The target was 3-deoxy-D-manno-octulosonate 8-phosphate phosphatase KdsC, from a Betaproteobacteria bacterium.

Target sequence: MPARSDLSEAARRAKALRWMFFDVDGVMTDGSLYYDANGESMKRFSVLDGHGLKALKHAGIRIGILSGRSHPATAARARELGFDVVIQGAEHKGAAFDQVMADFSISAAECGHMGDDLPDLEIFSRVHFSATVPQAASAVLAAAHWVSQRAGGSGAVRDCCDFILQARQ

Starting nanobody (VHH), numbered sequentially along the chain: QVQLVESGGGLVQVGGSLRLSCVVSGSVDIPGITGWYRQAPGKRREMVADIDGTDNPHYAGSVKGRFTISRDNAKKTSYLQMNNVKPEDTGVYYCRLFGDGDYWGQGTQVTVSS

A model of the two together, with the target as the first chain:
């Protein structure tokens, strides 16, 4: 577990945020892929995360999805939750993130990202606040500023939202 | 079928004011962020201001305190109020709607003269 000084650093970084981006698979979901003969058929999301994401928006933090995969279920859930930006099918997450920063004139000092796997490290090296889940790849766990208590798909995003909001008090 | 139509551009004197409007027709799956961008001759397009679904605005540093973005959901219209304009504000102003789709208007010319 990180030391208290490490959590104070994570809180200080979280306090500066104006934008928070999330991976989908393994973060908003448990990483399971539900396949039928036509490909991925559905995704499973946590109700707990929805409340947290709406609370971030009400606090003036813009929320985005930056995902390597693409699925209509992601778009449907994002629409329901009022996500400000949805990027799917990103082959190179670092480059996709750079494009979003340029497109919206966003300072990296105001951005966070929650991810669970090696492609997310490209975004971690760019953002001010990096968050992950307990089941993340070892390199991602080592690089993140903060790790949720709950697993992806089971409230990890809610933990992250609550942490950010608490740090901004 | 989403269309964005800008209006209100034209000639304005240094220190003057101008109001741009952007009307959105059609519907989008994720409403996202409505914004204003500009492009001066020989420069790349840059963000000026944008506003999200909870009415939280963001401004480029060069226009903060002088420009105000707002919207009227009933009219599906966003506005850019440009006050105390400077020669550097000259350019083509584009309305943008971005969410899971990316939609641009045709642009409206703003020319600041002394």
């Amino acid at each position: 577990m990180p030391a208290r000084s490490d959590l104070s650093e994570a809180a200080r970084r979280a306090k500066a945020l104006r934008w928070m981006f999330f991976d989908v698979d393994g973060v908003m979901t448990d990483g399971s892929l539900y396949y039928d003969a036509n490909g991925e058929s559905m995704k499973r999301f946590s109700v707990l995360d929805g409340h947290g994401l709406k609370a971030l928006k009400h606090a003036g933090i813009r929320i985005g999805i930056l995902s390597g995969r693409s699925h209509p279920a992601t778009a449907a859930r994002a629409r329901e939750l009022g996500f400000d930006v949805v990027i799917q099918g990103a082959e190179h997450k670092g480059a996709a993130f750079d494009q979003v920063m340029a497109d919206f004139s966003i300072s990296a000092a105001e951005c966070g990202h929650m991810g669970d796997d090696l492609p997310d490290l490209e975004i971690f090296s760019r953002v001010h606040f990096s968050a992950t889940v307990p089941q993340a790849a070892s390199a991602v766990l080592a690089a993140a500023h903060w790790v949720s208590q709950r697993a992806g798909g089971s409230g990890a995003v809610r933990d992250c939202c609550d942490f950010i909001l608490q740090a901004r008090q | 079928q989403v269309q964005l139509v800008e209006s209100g551009g034209g000639l304005v004197q240094v220190g003057g004011s101008l109001r741009l409007s952007c009307v959105v027709s059609g519907s989008v799956d994720i409403p996202g962020i409505t914004g204003w961008y500009r492009q001066a001759p020989g420069k790349r397009r840059e963000m000026v201001a944008d506003i999200d679904g909870t009415d939280n605005p963001h401004y480029a540093g060069s226009v903060k305190g002088r420009f105000t973005i707002s919207r009227d959901n009933a009219k599906k219209t966003s506005y850019l109020q440009m006050n105390n304009v400077k020669p550097e504000d000259t350019g083509v102003y584009y309305c943008r709607l971005f969410g899971d789709g990316d939609y641009w208007g045709q642009g409206t010319q703003v020319t600041v003269s002394s």

Every structure and every effect on binding described here was computed rather than measured.

The first round changed the binder's G to Y at position 32, in CDR1, and G to N at position 99, in CDR3. As a result, much predicted affinity was lost. G32 had only grazed target F83 and D84, and G99 target D84 and V86. The variant could not be placed reliably. The loops may have needed glycine's small size or flexibility, but neither mutation could be blamed alone.

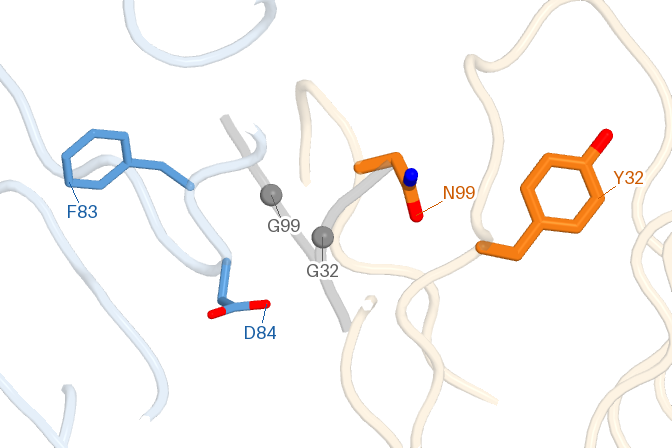
G to Y at 32 and G to N at 99 are overlaid on the earlier pose, with old side chains gray, new ones orange and target F83 and D84 blue. Here and below, any dashes link polar atoms that lie close in one sampled model; some don't hold up in repeat predictions, and the text doesn't count them.

A variant with I to V at position 51, in CDR2, and R to K at position 96, in CDR3, showed reduced binding in the prediction. I51 had scarcely reached target R62, whereas R96 had packed against target D103 and formed a salt bridge with it. No dependable pose emerged. Lysine keeps the charge but lacks arginine's broad hydrogen-bonding group, a plausible cause that this pairing did not isolate.

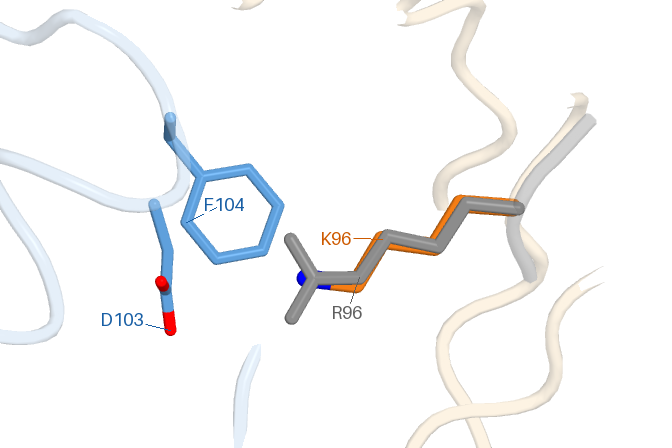
R to K at 96 is overlaid on the earlier pose beside target D103 and F104.

With F to L at position 98, in CDR3, the nanobody was predicted to bind less strongly. F98 had rested on a hydrophobic patch formed by target V85, I87 and F104. The variant's placement was uncertain, but leucine is also hydrophobic, so the loss suggested that the ring's size or flat shape mattered.

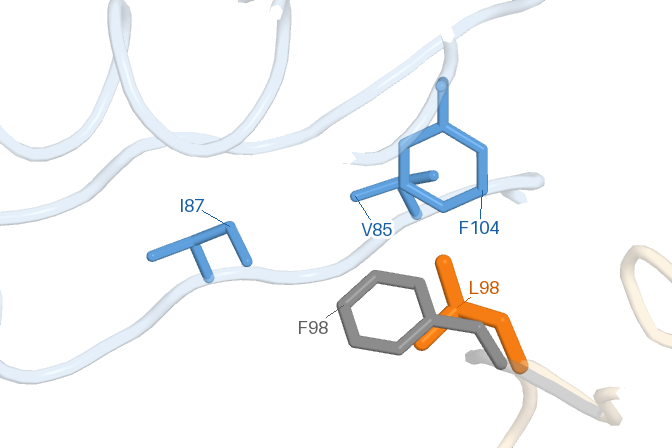
F to L at 98 is superimposed on the earlier pose with target V85, I87 and F104.

Incorporating F to Y at position 98 was predicted to boost affinity greatly, and this variant became the working design. Tyrosine kept the packing on target V85 and F104, gave up I87 and added a hydrogen bond to the backbone of V86. An aromatic ring with a polar anchor apparently suited this strand. Elsewhere, binder N56 gained packing and a hydrogen bond at target G60, and binder R96 reached target F104, while binder I30 and I33 lost their packing on target V86 and R62, respectively.

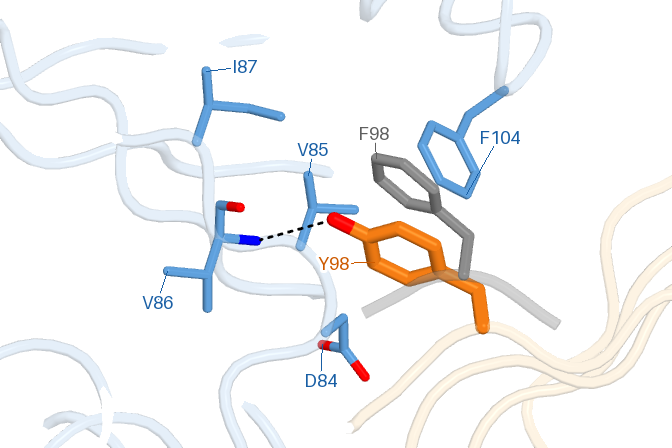
F to Y at 98 is shown with target D84, V85, V86, I87 and F104.

The next round combined T to S at position 54 with N to K at position 56, both in CDR2, and predicted affinity was lost. Either residue at 54 only brushed target K57. K56 kept the packing on target G60 and a backbone hydrogen bond to target R62, but lost asparagine's bond to the G60 backbone. That loss may have contributed, as may binder R96 slipping off target F104.

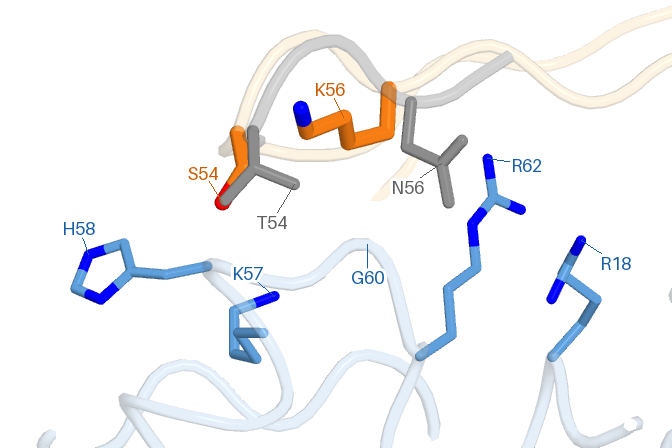
T to S at 54 and N to K at 56 appear near target K57, G60 and R62.

The CDR2 variant with D to Y at position 50 and N to W at position 56 showed sharply reduced binding in the model. D50 had formed a salt bridge with target R62, and N56 had hydrogen-bonded to target G60 and R62. No reliable pose was found. The bulky rings removed a complementary charge and may also have crowded this polar region.

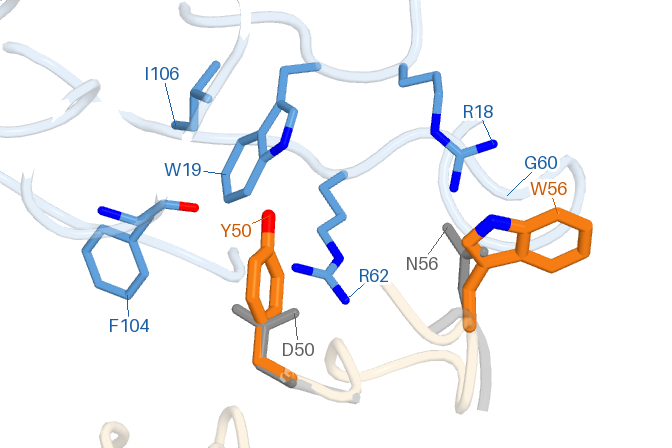
D to Y at 50 and N to W at 56 are laid onto the earlier pose near target W19, G60 and R62.

With T to D at position 54, the nanobody was expected to bind about as strongly as the working design. Aspartate turned a marginal contact with target K57 into a salt bridge, but binder N56 lost its packing and hydrogen bond at target G60. Gain and loss may have cancelled, and T54 was retained.

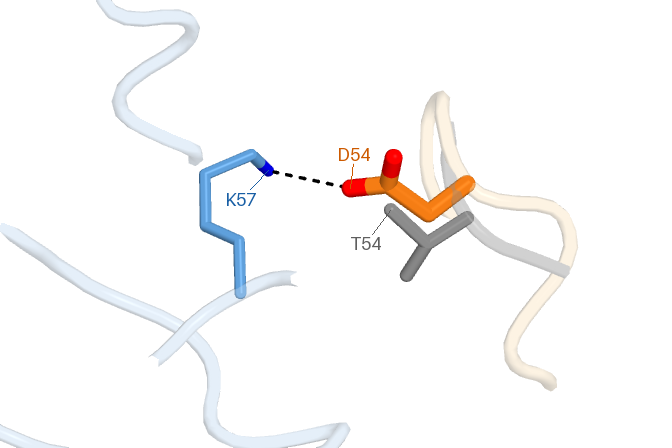
T to D at 54 is shown beside target K57.

Incorporating P to L at position 57 and H to R at position 58, both in CDR2, raised predicted affinity, and both entered the working design. Binder residue 57 remained peripheral. The histidine had only skimmed target R62, F104 and S105, whereas R58 packed on R62, despite their like charges, and hydrogen-bonded to the backbones of F104 and S105. These bonds were a plausible source of the gain, although the mutations were not separated. Meanwhile, binder N56 moved a hydrogen bond from the backbone of target G60 to that of K57, and binder R96 traded its salt bridge with target D103 for a bond to that residue's backbone.

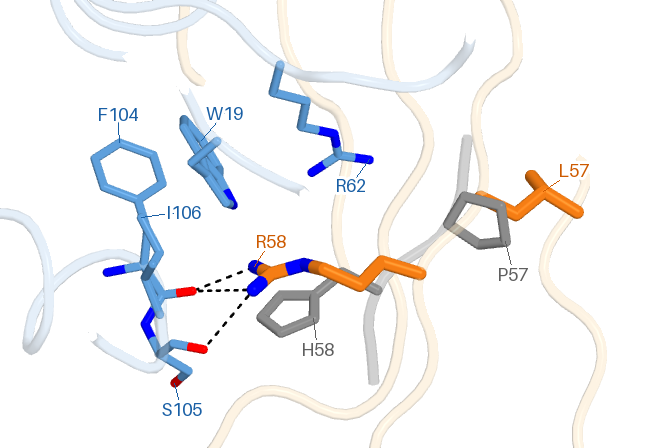
P to L at 57 and H to R at 58 appear with target R62, F104 and S105.

As a result of R to P at position 96, predicted affinity fell steeply. R96 had bonded to the backbone of target D103 and leaned on target F104. Proline has neither that reach nor a hydrogen-bond donor, and it may have distorted the base of CDR3. The variant had no trustworthy pose.

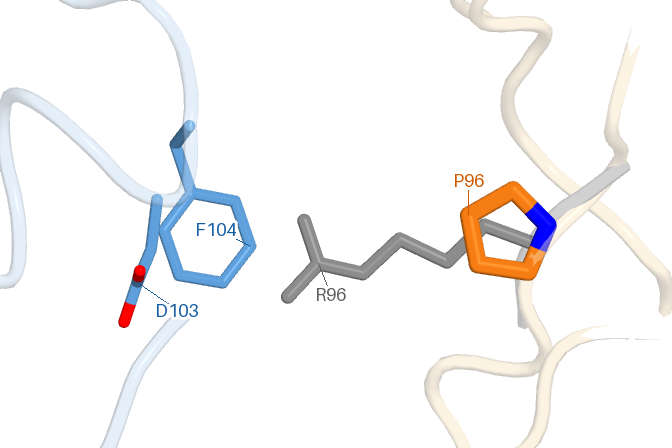
R to P at 96 is overlaid on the earlier pose beside target D103 and F104.

The variant with R to I at position 96 showed greatly reduced computed binding and could not be positioned with confidence. Isoleucine is easier on a backbone than proline and could in principle pack on target F104, but its side chain cannot hydrogen-bond to target D103. The substitutions at 96 together pointed to a need for arginine's long reach and branched polar tip.

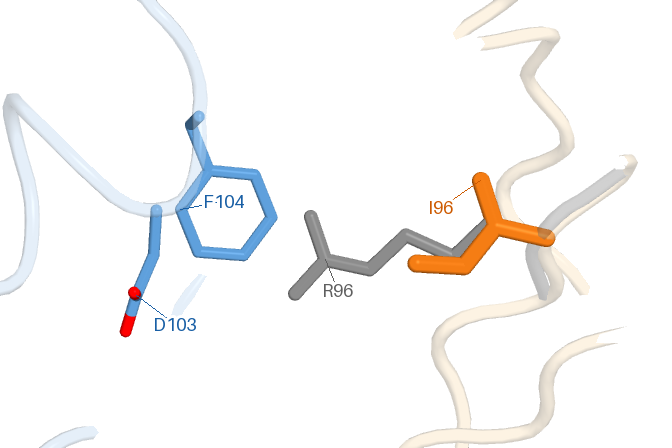
R to I at 96 is superimposed on the earlier pose with target D103 and F104.

With D to Y at position 50 alone, the nanobody was predicted to bind far less strongly, and its pose was unresolved. This mutation had earlier been paired with tryptophan at 56, but here it was damaging by itself. Loss of the salt bridge to target R62 was a likely reason, though tyrosine's bulk could also have contributed.

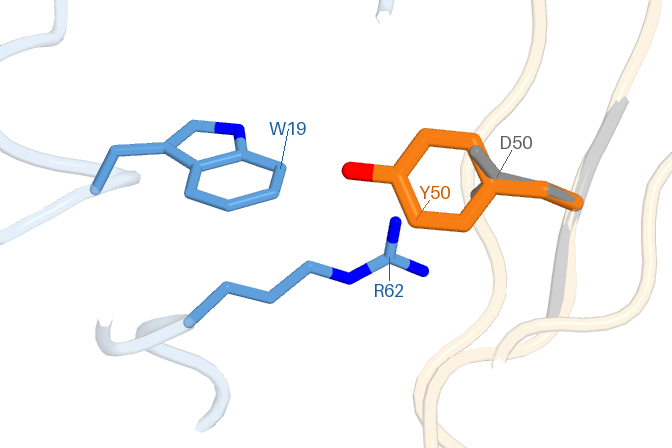
D to Y at 50 is laid onto the earlier pose near target W19 and R62.

Incorporating R to E at position 58 was predicted to reduce affinity severely. An acid might have seemed a better neighbour for target R62, yet no credible pose emerged. Glutamate cannot donate the hydrogen bonds that arginine had made to the backbones of target F104 and S105, which apparently mattered more than matching the nearby charge.

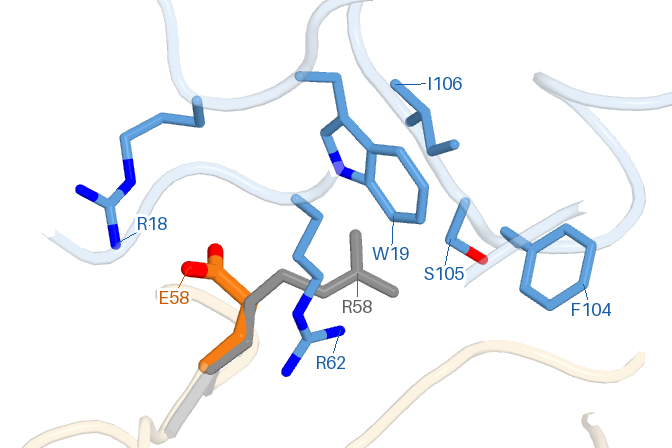
R to E at 58 is overlaid on the earlier pose with target R62, F104 and S105.

As a result of D to S at position 52, in CDR2, predicted affinity was gained, and the mutation joined the working design. D52 had formed a salt bridge with target R62 but also sat near the negative charge of target D84. Serine kept the packing on R62 without either charge interaction, so relief from repulsion may have outweighed the lost bridge. Binder N56 gained a hydrogen bond to target R62 and lost the one to target K57. Binder R96 recovered its salt bridge with target D103, although binder D102 now lay close to that same acid.

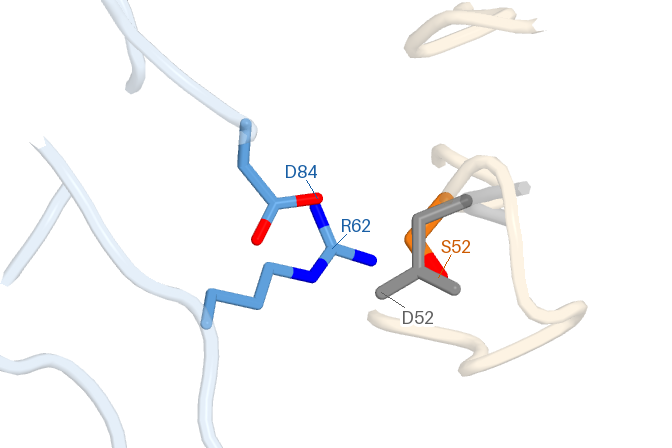
D to S at 52 is shown with target R62 and D84.

The variant with Y to T at position 98 showed reduced binding in the model. Threonine still touched target F104, but lost the packing on V85 and bonded to the target backbone at D84 instead of V86. Binder M47 also lost a backbone hydrogen bond to target S105. New packing by binder I33 on target W19 and binder T54 on target H58 apparently did not make up for the missing ring.

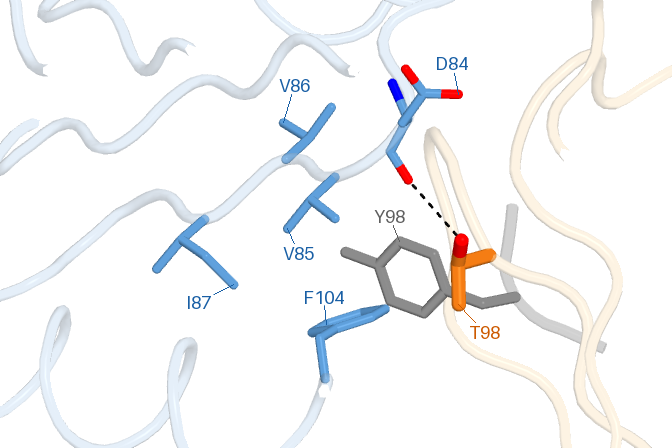
Y to T at 98 appears beside target D84, V85, V86 and F104.

With R to L at position 58, the nanobody was expected to bind much less strongly. Leucine packed on target W19 and R62 and removed the like-charge pairing, but the hydrogen bonds to target F104 and S105 disappeared, as did the bond from binder Y98 to target V86. Hydrophobic contact seemed a poor substitute for these backbone anchors.

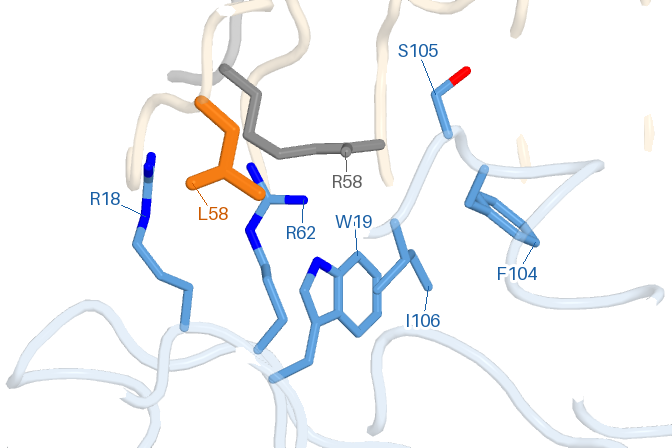
R to L at 58 is shown with target W19, R62, F104 and S105.

Incorporating L to Q at position 57 and R to Y at position 58 cut predicted affinity sharply and left no convincing pose. L57 had hardly met target R62, so suspicion fell on the loss of arginine's bonds to target F104 and S105. That reading fitted the single mutations at 58, though an effect of glutamine could not be excluded.

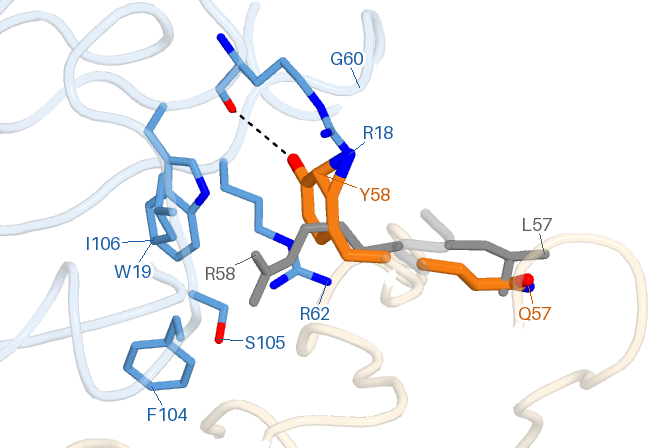
L to Q at 57 and R to Y at 58 appear near target R62, F104 and S105.

As a result of Y to E at position 98, a great deal of predicted affinity was lost. Tyrosine had covered target V85 and F104 while bonding to the V86 backbone. The variant could not be placed reliably, but glutamate would presumably have brought a negative charge onto a hydrophobic patch, close to the acidic target D84.

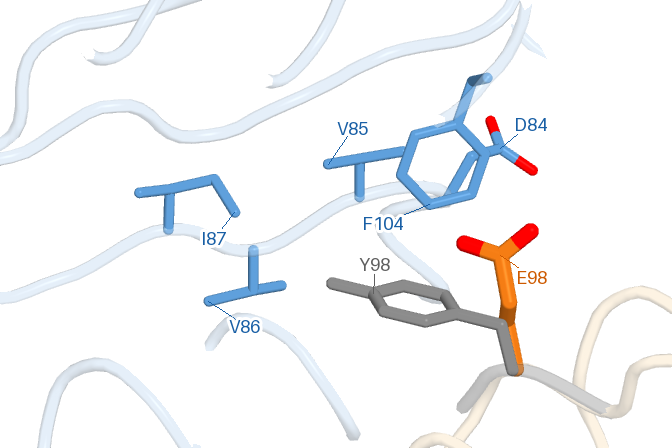
Y to E at 98 is laid onto the earlier pose with target D84, V85, V86 and F104.

The variant with I to S at position 30, in CDR1, showed essentially unchanged predicted binding. Both side chains packed against target R79, suggesting that this contact did not depend on a large hydrophobic residue. The working design kept I30.

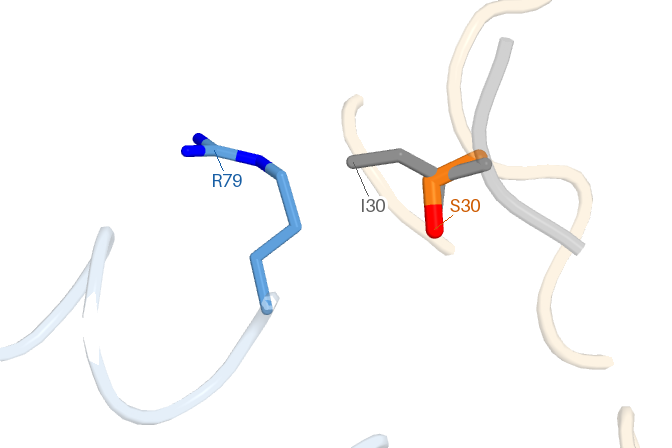
I to S at 30 is shown beside target R79.

The best design overall carried D to S at position 52, P to L at position 57, H to R at position 58 and F to Y at position 98. It was predicted to bind far better than the starting nanobody, and its interface was modelled with confidence.

Final sequence: QVQLVESGGGLVQVGGSLRLSCVVSGSVDIPGITGWYRQAPGKRREMVADISGTDNLRYAGSVKGRFTISRDNAKKTSYLQMNNVKPEDTGVYYCRLYGDGDYWGQGTQVTVSS

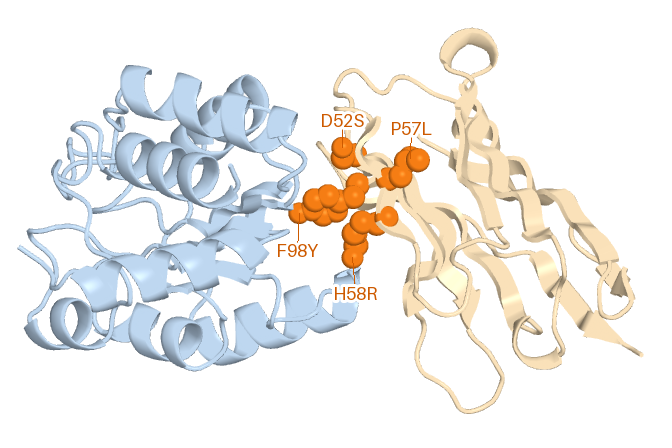
The whole final complex is shown with the target pale blue, the binder pale orange and the side chains that differ from the start as orange spheres.

For this target, the predictions favored a binder anchored through both CDR3 and CDR2, with side chains that hydrogen-bond to the target's backbone. In CDR3 they favored tyrosine at 98, to cover target V85 and F104 and bond to V86, and arginine at 96, to engage target D103 and F104. In CDR2 they favored a polar group of residues around target R62: aspartate at 50 for the salt bridge, a small neutral serine at 52, and arginine at 58 to reach the backbones of target F104 and S105. Asparagine seemed preferable at 56, although it was only ever changed alongside another residue. Binder positions 30 and 54 tolerated serine and aspartate, respectively, and the separate value of leucine at 57 remained unknown.

The predictions disfavored non-aromatic residues at 98, especially an acid, along with replacing either arginine, putting a bulky neutral ring at 50, keeping an acid at 52 near target D84, and enlarging both glycines at 32 and 99 together. Charge matching alone was a poor guide to modelled affinity, so each possible salt bridge had to be weighed against neighbouring charges and the hydrogen bonds it might displace.